Nanobody substitutions against UDP-2,3-diacylglucosamine hydrolase

The target is UDP-2,3-diacylglucosamine hydrolase from Pseudomonadota, an enzyme of lipid A synthesis. The site is largely helical, with adjoining loops, and mixes hydrophobic and charged side chains. The binder is a 118-residue nanobody. All structures and effects on binding described here come from computation, not experiment.

Target sequence: MSAPPSWTAIDFISDLHLSSAAPKTFDAFAQHMLRTEAQAVFILGDFFELWVGDDSRAGDFESQCVEVLTDAASRRTVAFMSGNRDFLVGTQMLTTCGVMALTDPTVLDAFGERLLLTHGDALCLTDLPYQQFRQIVRGEAWQQEFLAKPLSERRSLGGRMRNESEARKRLHTESDWVDIDTACAVSWMHEAATPTMIHGHTHRPATEAMAPGYTRWVLSDWDLDTPGQAPRAQVLRWQRGGLSRRAPSSAADAPRDISSVSVVVS

Starting nanobody: QVQLVESGGGLVQAGGSLRLSCAASRSSFKRLIMGWYRQAPGKQRELVADINTYGSTNYADSVKGRFTIARDNAKNTAYLQMNSLKPEDTAVYYCNAIYPEILGFFLWGQGTQVTVSS

Predicted complex (target, then binder):
């Protein structure tokens, strides 16, 4: 896709894992969306801790997210790519908010440069059980069957996943960590003619050469709510001349109203 | 594909015991959150117990102190020990698995009937 010439700054965020249990993280997101200078904000997956279907958008916490996203999309372009937690975000949710859907991967052309955008989980090839389960749940048949279940049942199953994540944090235990496969990532970048990749998922922000002429930028996760650790949140800003990491815009920043600038599909 | 097979259901007198088993067909069992749901006639399916990948357990208030969930990762099997059974425990019991790294990978067994006679 090509950015409009009027865009002078683009923000990339991912892995916010928003939930009712993470109010400080939600507030940081809301403040950033109100105050950022960027004409576009690209969300590269795992924006929600869990999304169990678009009929959940009327829930107490979900409706607050809808309000923030709707207001943000009225002021600037907001684009969304799903991750392993929120791939059930569908057309009804995105249309309601005025948020643009992204395929994974997506090529973004702006400032005379090309970026490859992905959540990154598809590239974690050495985690064979993960890739098998990913293939199943990304299938239409599985999704139709799951979404046909009562919302209360889907929320119960989601709650058990949340309890697992909380237990991991309380025990200060990490799951087996797997990075993206370098050769596969370079192959994607080569096929897409993109010297730079931006991805999330691994929760280990980094800027690294993948091969000669190929660089990755790993997005930070957001967590301002876990006791006993330093708050973390980060925005990757793209402007003419390069990418830079920065803190989210805060309440000290003046709110920004960026005139509606449509993404022109050429 | 991962399949879940329940066994151990049946008819038992009130105050009796049963042990349900749920065998998984794949070696990824240790990375699954395992659980048991039950559904009585005319009621919604409810979570009875679960055990996460770290061995931490949760129980519905109605079964706390009477039921115990356990896992044996070497045998790819989860167990529900049901003691002091009451007629109100009569239901179809379903094994359930969640892969916590990906939202929404939820597997269900076919269910096993438990009937507690008064």

Residues are numbered sequentially along each chain, not by an antibody scheme. Each mutant is built from, and compared with, the best design so far.

1. Tighter or looser binding with leucine in place of Ile98 and threonine in place of Pro100? In the binder's CDR3, Ile98 rests on target Leu157, Arg160 and Met161, while Pro100 touches Glu164 and hydrogen-bonds through its backbone to Arg85. Prediction: tighter, and both substitutions are kept. Leu98 loses Met161 and Thr100 loses the hydrogen bond, but binder Ile33 now reaches Met161 and bonds to Arg160. The loop may settle differently, though neither substitution can be credited alone.

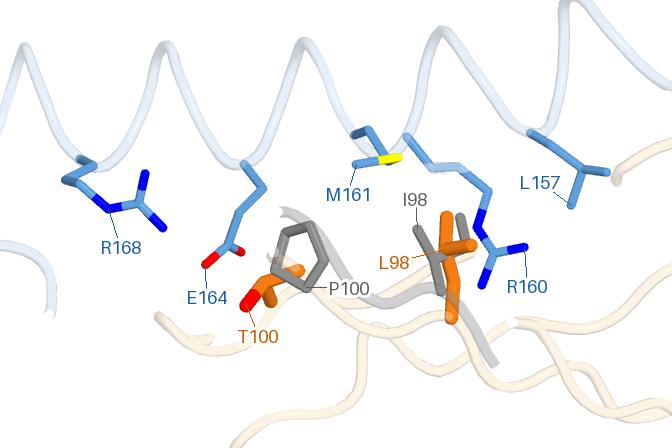
Leucine in place of Ile98 and threonine in place of Pro100 near target Leu157, Arg160, Met161 and Glu164, with old side chains gray, new ones orange and target residues blue. Here and below, any dashes link polar atoms that lie close in one sampled model; a bond that most other predictions lack is treated as absent in the text.

2. Is alanine in place of Thr100 likely to hurt the interaction? This CDR3 threonine lies against target Glu164. Prediction: no, it should help, and alanine is carried forward. It keeps the same contact, so the contacts do not explain the gain. A small side chain may simply fit the loop more easily.

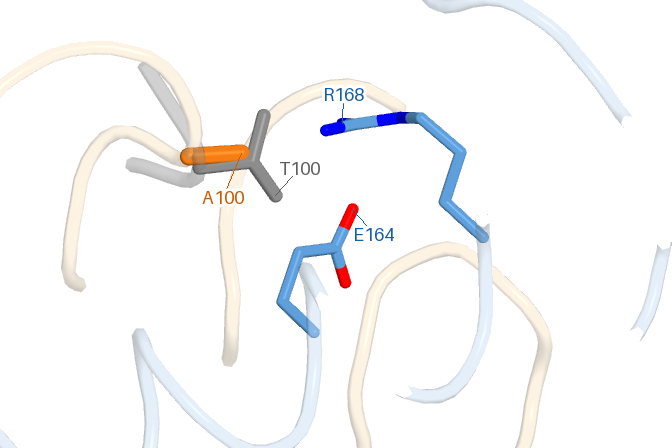
Alanine in place of Thr100, with target Glu164 and Arg168.

3. Do threonine in place of Asn52 and valine in place of Leu103 strengthen binding? Asn52, in CDR2, only grazes target Asn163, Glu164 and Ala167; Leu103, in CDR3, sits among target Leu50, Val52, Phe87 and Met161. Prediction: no, binding gets weaker, and the pair is set aside. Thr52 packs more closely, while Val103 trades Val52 and Met161 for Arg85 and a backbone bond to Asn84. Binder Arg45 also loses its salt bridge to target Glu153. The losses may outweigh the gains.

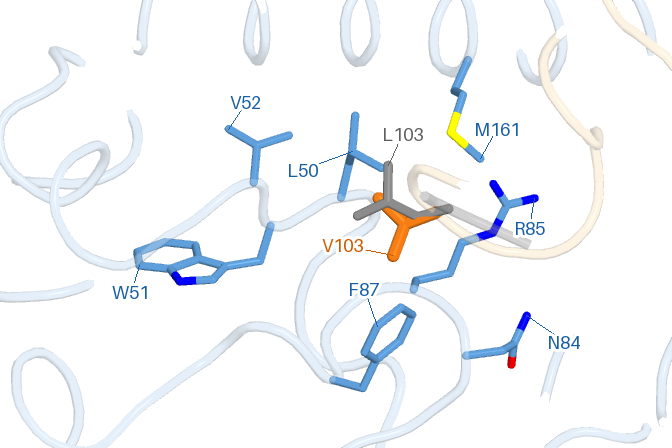
Valine in place of Leu103, with target Leu50, Val52, Asn84, Arg85, Phe87 and Met161.

4. Is the mutant with threonine in place of Asp50 a stronger binder? This CDR2 aspartate forms a salt bridge with target Arg160. Prediction: no, it is far weaker, and Asp50 stays. The complex cannot be modelled reliably, so new contacts are unknown. Losing the negative charge beside the arginine is a plausible cause.

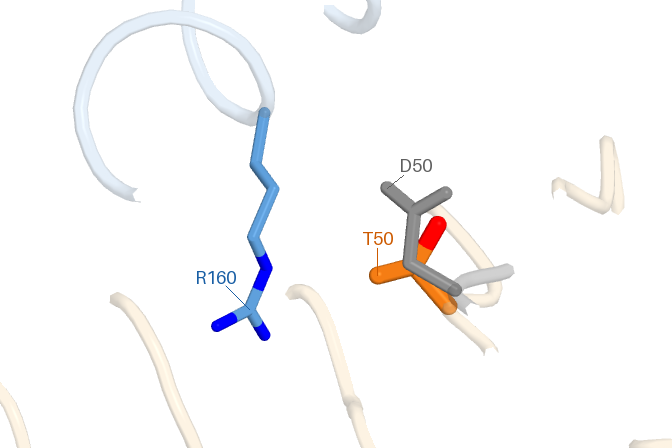
The site of threonine in place of Asp50, with target Arg160.

5. Are tryptophans in place of Gly35 and Phe106 expected to increase affinity? Gly35, in CDR1, has only slight contact with target Arg160; Phe106, in CDR3, meets Trp142, Phe146, Lys149 and Leu157. Prediction: no, a large decrease is expected, and neither is kept. No trustworthy binding arrangement emerges. Either bulky ring might crowd the interface, but their effects cannot be separated.

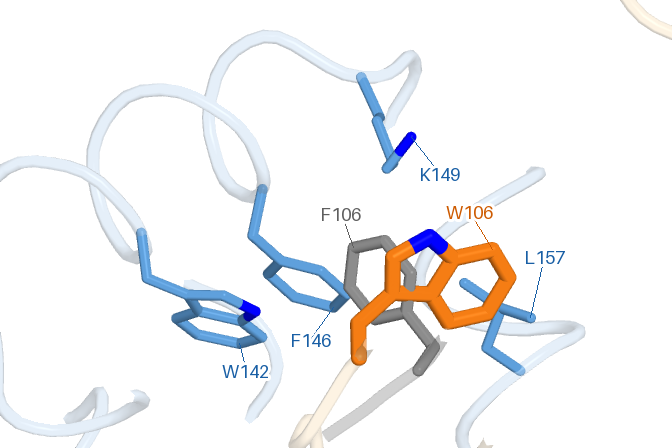
The site of tryptophan in place of Phe106, with target Trp142, Phe146, Lys149 and Leu157.

6. Tighter or looser binding with tyrosine in place of Phe105? This CDR3 ring leans on target Phe133. Prediction: neither, really, so phenylalanine remains. Tyrosine makes the same contact, and its added hydroxyl appears to find no partner.

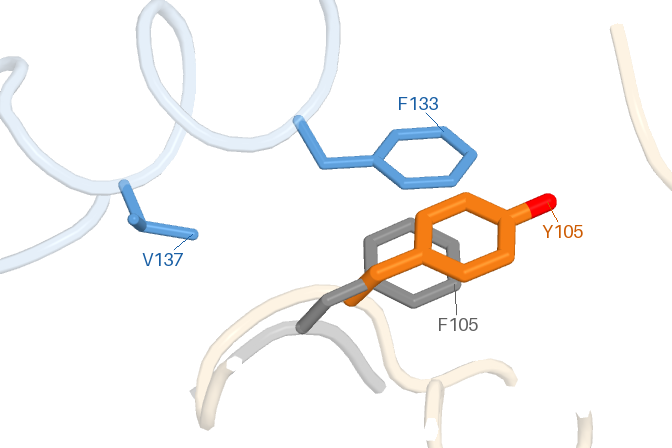
Tyrosine in place of Phe105, with target Phe133 and Val137.

7. Would valine in place of Ile102 and glycine in place of Leu103 hurt the interaction? In CDR3, Ile102 contacts target Phe87, Tyr130, Arg134 and Val137, and Leu103 contacts Leu50, Val52, Phe87 and Met161. Prediction: yes, they likely hurt it, and both are dropped. Val102 gains Phe133 but loses Phe87 and Arg134, while Gly103 scarcely reaches the target. Shrinking both residues probably leaves this hydrophobic patch underfilled.

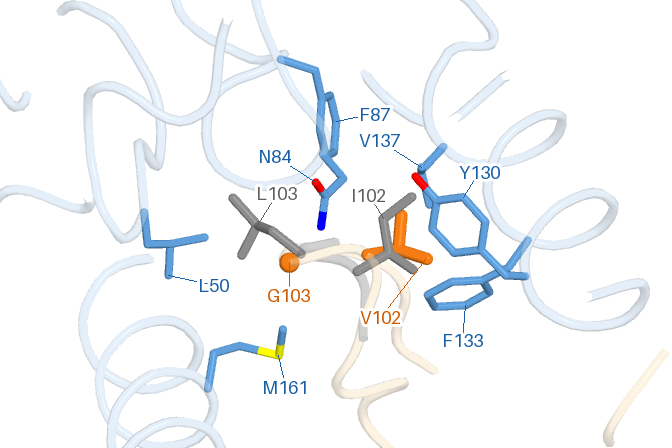
Valine in place of Ile102 and glycine in place of Leu103, with target Leu50, Phe87, Tyr130, Phe133, Val137 and Met161.

8. Do threonine in place of Asn52, valine in place of Leu103 and glutamate in place of Phe106 strengthen binding? Asn52 brushes the target helix around Glu164, Leu103 sits by target Leu50, Val52, Phe87 and Met161, and Phe106 covers Trp142, Phe146, Lys149 and Leu157. Prediction: yes, greatly, and all three are carried forward. Thr52 and Val103 pack as in mutant 3, and binder Ala100 gains a backbone bond to target Arg85. Glu106 touches only Leu157. Since it is the sole difference from mutant 3, glutamate accounts for the turnaround in this background. Its reduced packing does not explain why, but its charge may suit nearby target Lys149 and Arg160.

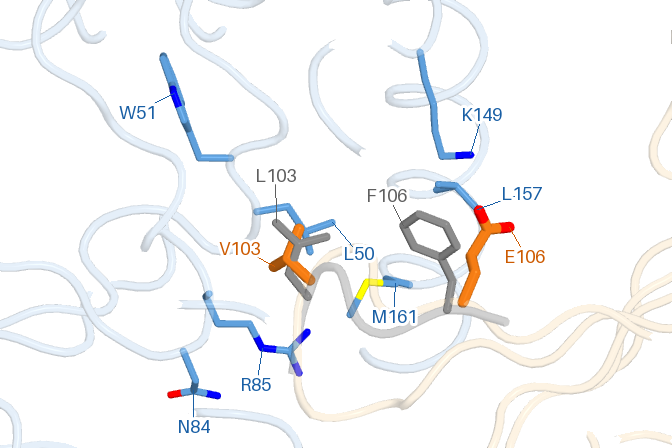
Valine in place of Leu103 and glutamate in place of Phe106, with target Leu50, Arg85, Lys149, Leu157 and Met161.

9. Is the mutant with tyrosine in place of Asp50 and phenylalanine in place of Ile102 a stronger binder? Asp50 pairs with target Arg160, and Ile102 nestles among Phe87, Tyr130, Phe133, Arg134 and Val137. Prediction: no, it is much weaker, and is discarded. Tyr50 lies against Arg160 and hydrogen-bonds to Asn163, Phe102 adds Asn84, and binder Glu106 now pairs with Arg160. These gains may not make up for the aspartate's salt bridge, although the larger ring at 102 could share the blame.

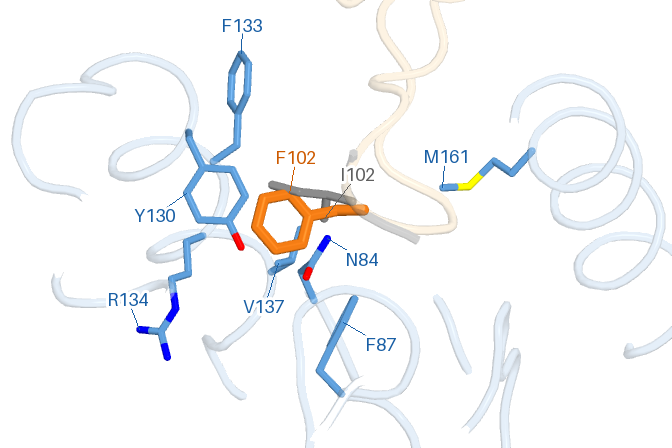
Phenylalanine in place of Ile102, with target Asn84, Phe87, Tyr130, Phe133, Arg134 and Val137.

10. Is lysine in place of Asp50 expected to increase affinity? The aspartate both touches target Arg160 and pairs with its charge. Prediction: no, a large decrease is expected, so Asp50 is retained. Lys50 pairs with target Glu164 instead, and the binder shifts, with Leu47 leaving Arg160 and Thr52 leaving Asn163 and Glu164. A positive charge beside the arginine probably disturbs the fit.

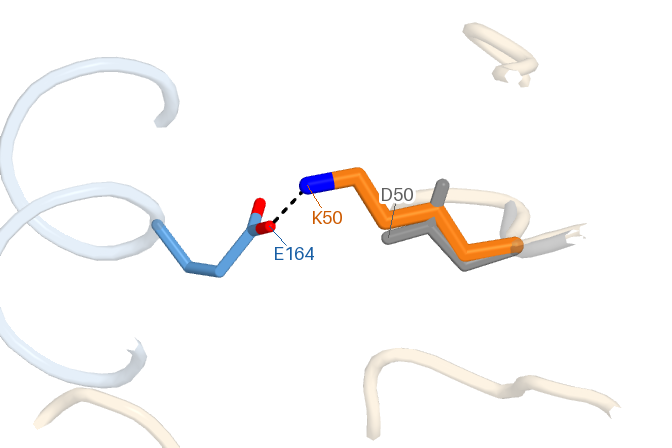
Lysine in place of Asp50 near target Glu164, with the old binder laid onto the new pose.

11. Tighter or looser binding with glutamine in place of Asp50, glutamine in place of Ser56 and tyrosine in place of Ile102? Asp50 pairs with target Arg160, Ser56 in CDR2 hydrogen-bonds to Arg170, and Ile102 occupies the patch around Phe87 and Tyr130. Prediction: far looser, and none is kept. Gln50 hydrogen-bonds to Arg160, Gln56 exchanges Arg170 for Ala167, and Tyr102 adds a hydrogen bond to Tyr130. The effects are entangled, but the result fits a need for negative charge at binder position 50.

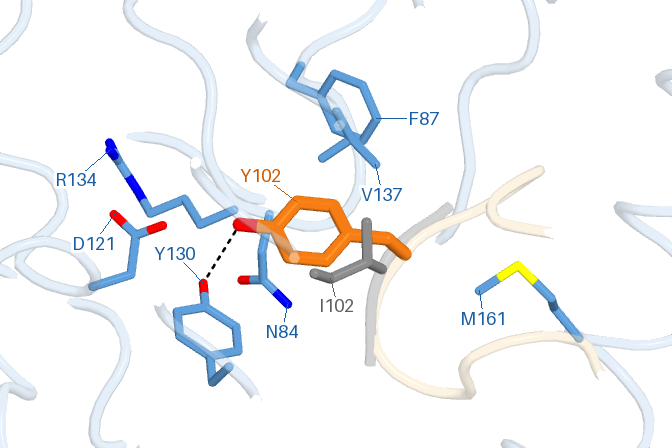
Tyrosine in place of Ile102, with target Asn84, Phe87, Tyr130, Arg134 and Val137.

12. Are isoleucine in place of Leu98, leucine in place of Val103 and phenylalanine in place of Glu106 likely to hurt the interaction? Leu98 touches target Leu157 and Arg160; Val103 touches Leu50, Arg85 and Phe87; Glu106 touches Leu157. Prediction: yes, badly, so these returns to the starting residues are dropped. Ile98 and Leu103 reach Met161, Leu103 loses Arg85 and Phe87, and Phe106 regains Trp142, Phe146 and Lys149. Given mutants 3 and 8, removing the glutamate is a likely contributor, despite the extra hydrophobic contact.

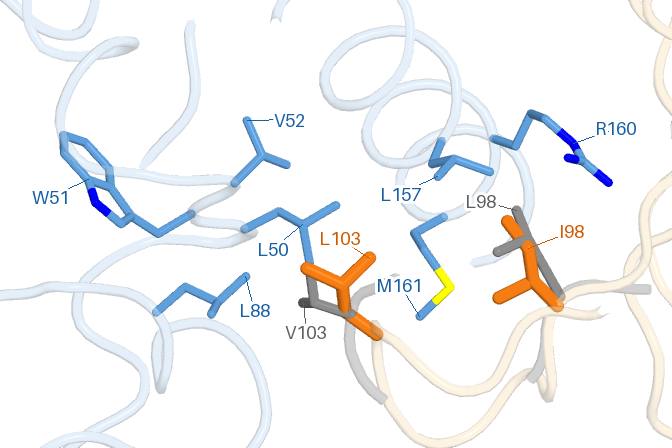
Leucine in place of Val103 and isoleucine in place of Leu98, with target Leu50, Val52, Leu157, Arg160 and Met161.

13. Does aspartate in place of Tyr54 strengthen binding? This CDR2 ring spans target Glu164, Ala167, Arg168 and Leu171. Prediction: no, binding gets weaker, and tyrosine stays. Asp54 reaches only Leu171, although binder Glu101 gains a salt bridge to Arg168. The broad ring probably covers this helix better than a short acid can.

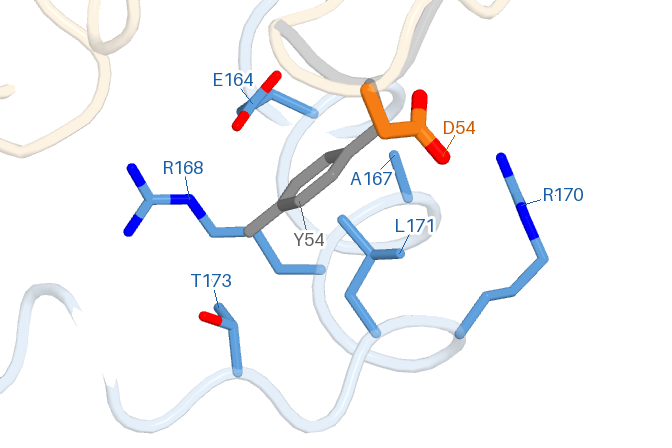
Aspartate in place of Tyr54, with target Glu164, Ala167, Arg168 and Leu171.

14. Is the mutant with valine in place of Ser56 and phenylalanine in place of Tyr99 a stronger binder? Ser56 hydrogen-bonds to target Arg170, and Tyr99, in CDR3, rests on Phe133. Prediction: yes, stronger, and both are kept. Val56 gives up the hydrogen bond and settles on Ala167, while Phe99 touches Tyr130 as well as Phe133. Better nonpolar packing at either position could be responsible.

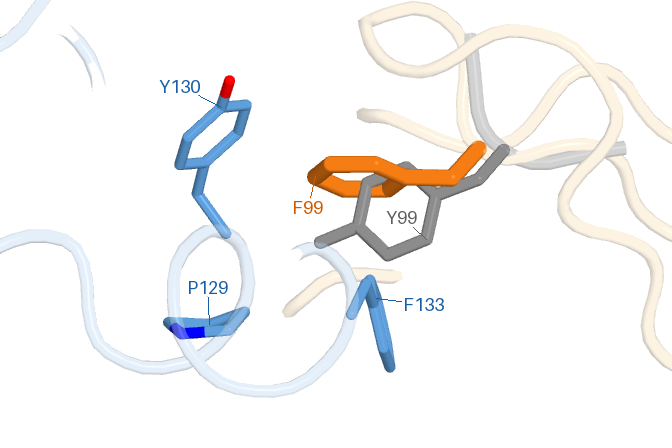
Phenylalanine in place of Tyr99, with target Pro129, Tyr130 and Phe133.

Mutant 14 is the best design overall. It is predicted to bind far better than the starting nanobody, and its interface is modelled with confidence.

Final sequence: QVQLVESGGGLVQAGGSLRLSCAASRSSFKRLIMGWYRQAPGKQRELVADITTYGVTNYADSVKGRFTIARDNAKNTAYLQMNSLKPEDTAVYYCNALFAEIVGFELWGQGTQVTVSS

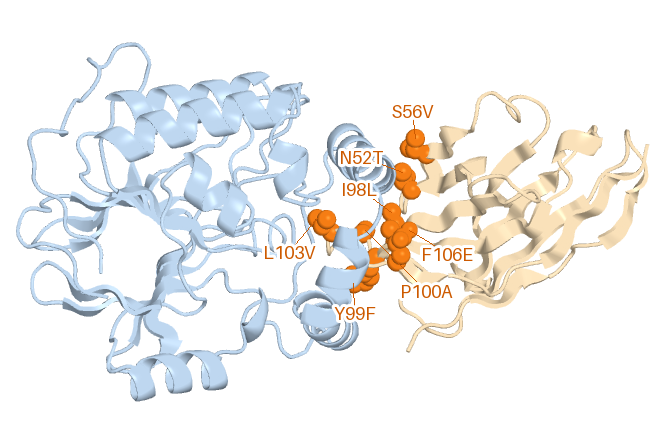
The whole final complex, with the target pale blue, the binder pale orange and side chains that differ from the start as orange spheres.

What does this target want from a binder? The predictions favor an acid facing target Arg160, supplied by binder Asp50 and supported by hydrogen bonds from Tyr37 and Asn96. They also favor glutamate at binder position 106, which pairs with target Lys149 in the final model.

Elsewhere they favor well-fitted packing. In CDR3, Phe99, Ile102 and Phe105 cover the patch around target Phe133, Leu98 meets Leu157, and Val103 meets Leu50, with a small alanine at 100. In CDR2, Thr52, Val56 and the ring of Tyr54 line the helix around target Ala167. Several of these residues arrived together, so their separate worth is uncertain.

The predictions argue against replacing Asp50, putting a short acid at 54, shrinking 102 and 103 together, or installing tryptophans at both 35 and 106. Rings at 102 appear only alongside loss of Asp50, so they remain unjudged. Extra contacts alone are a poor guide to predicted binding here.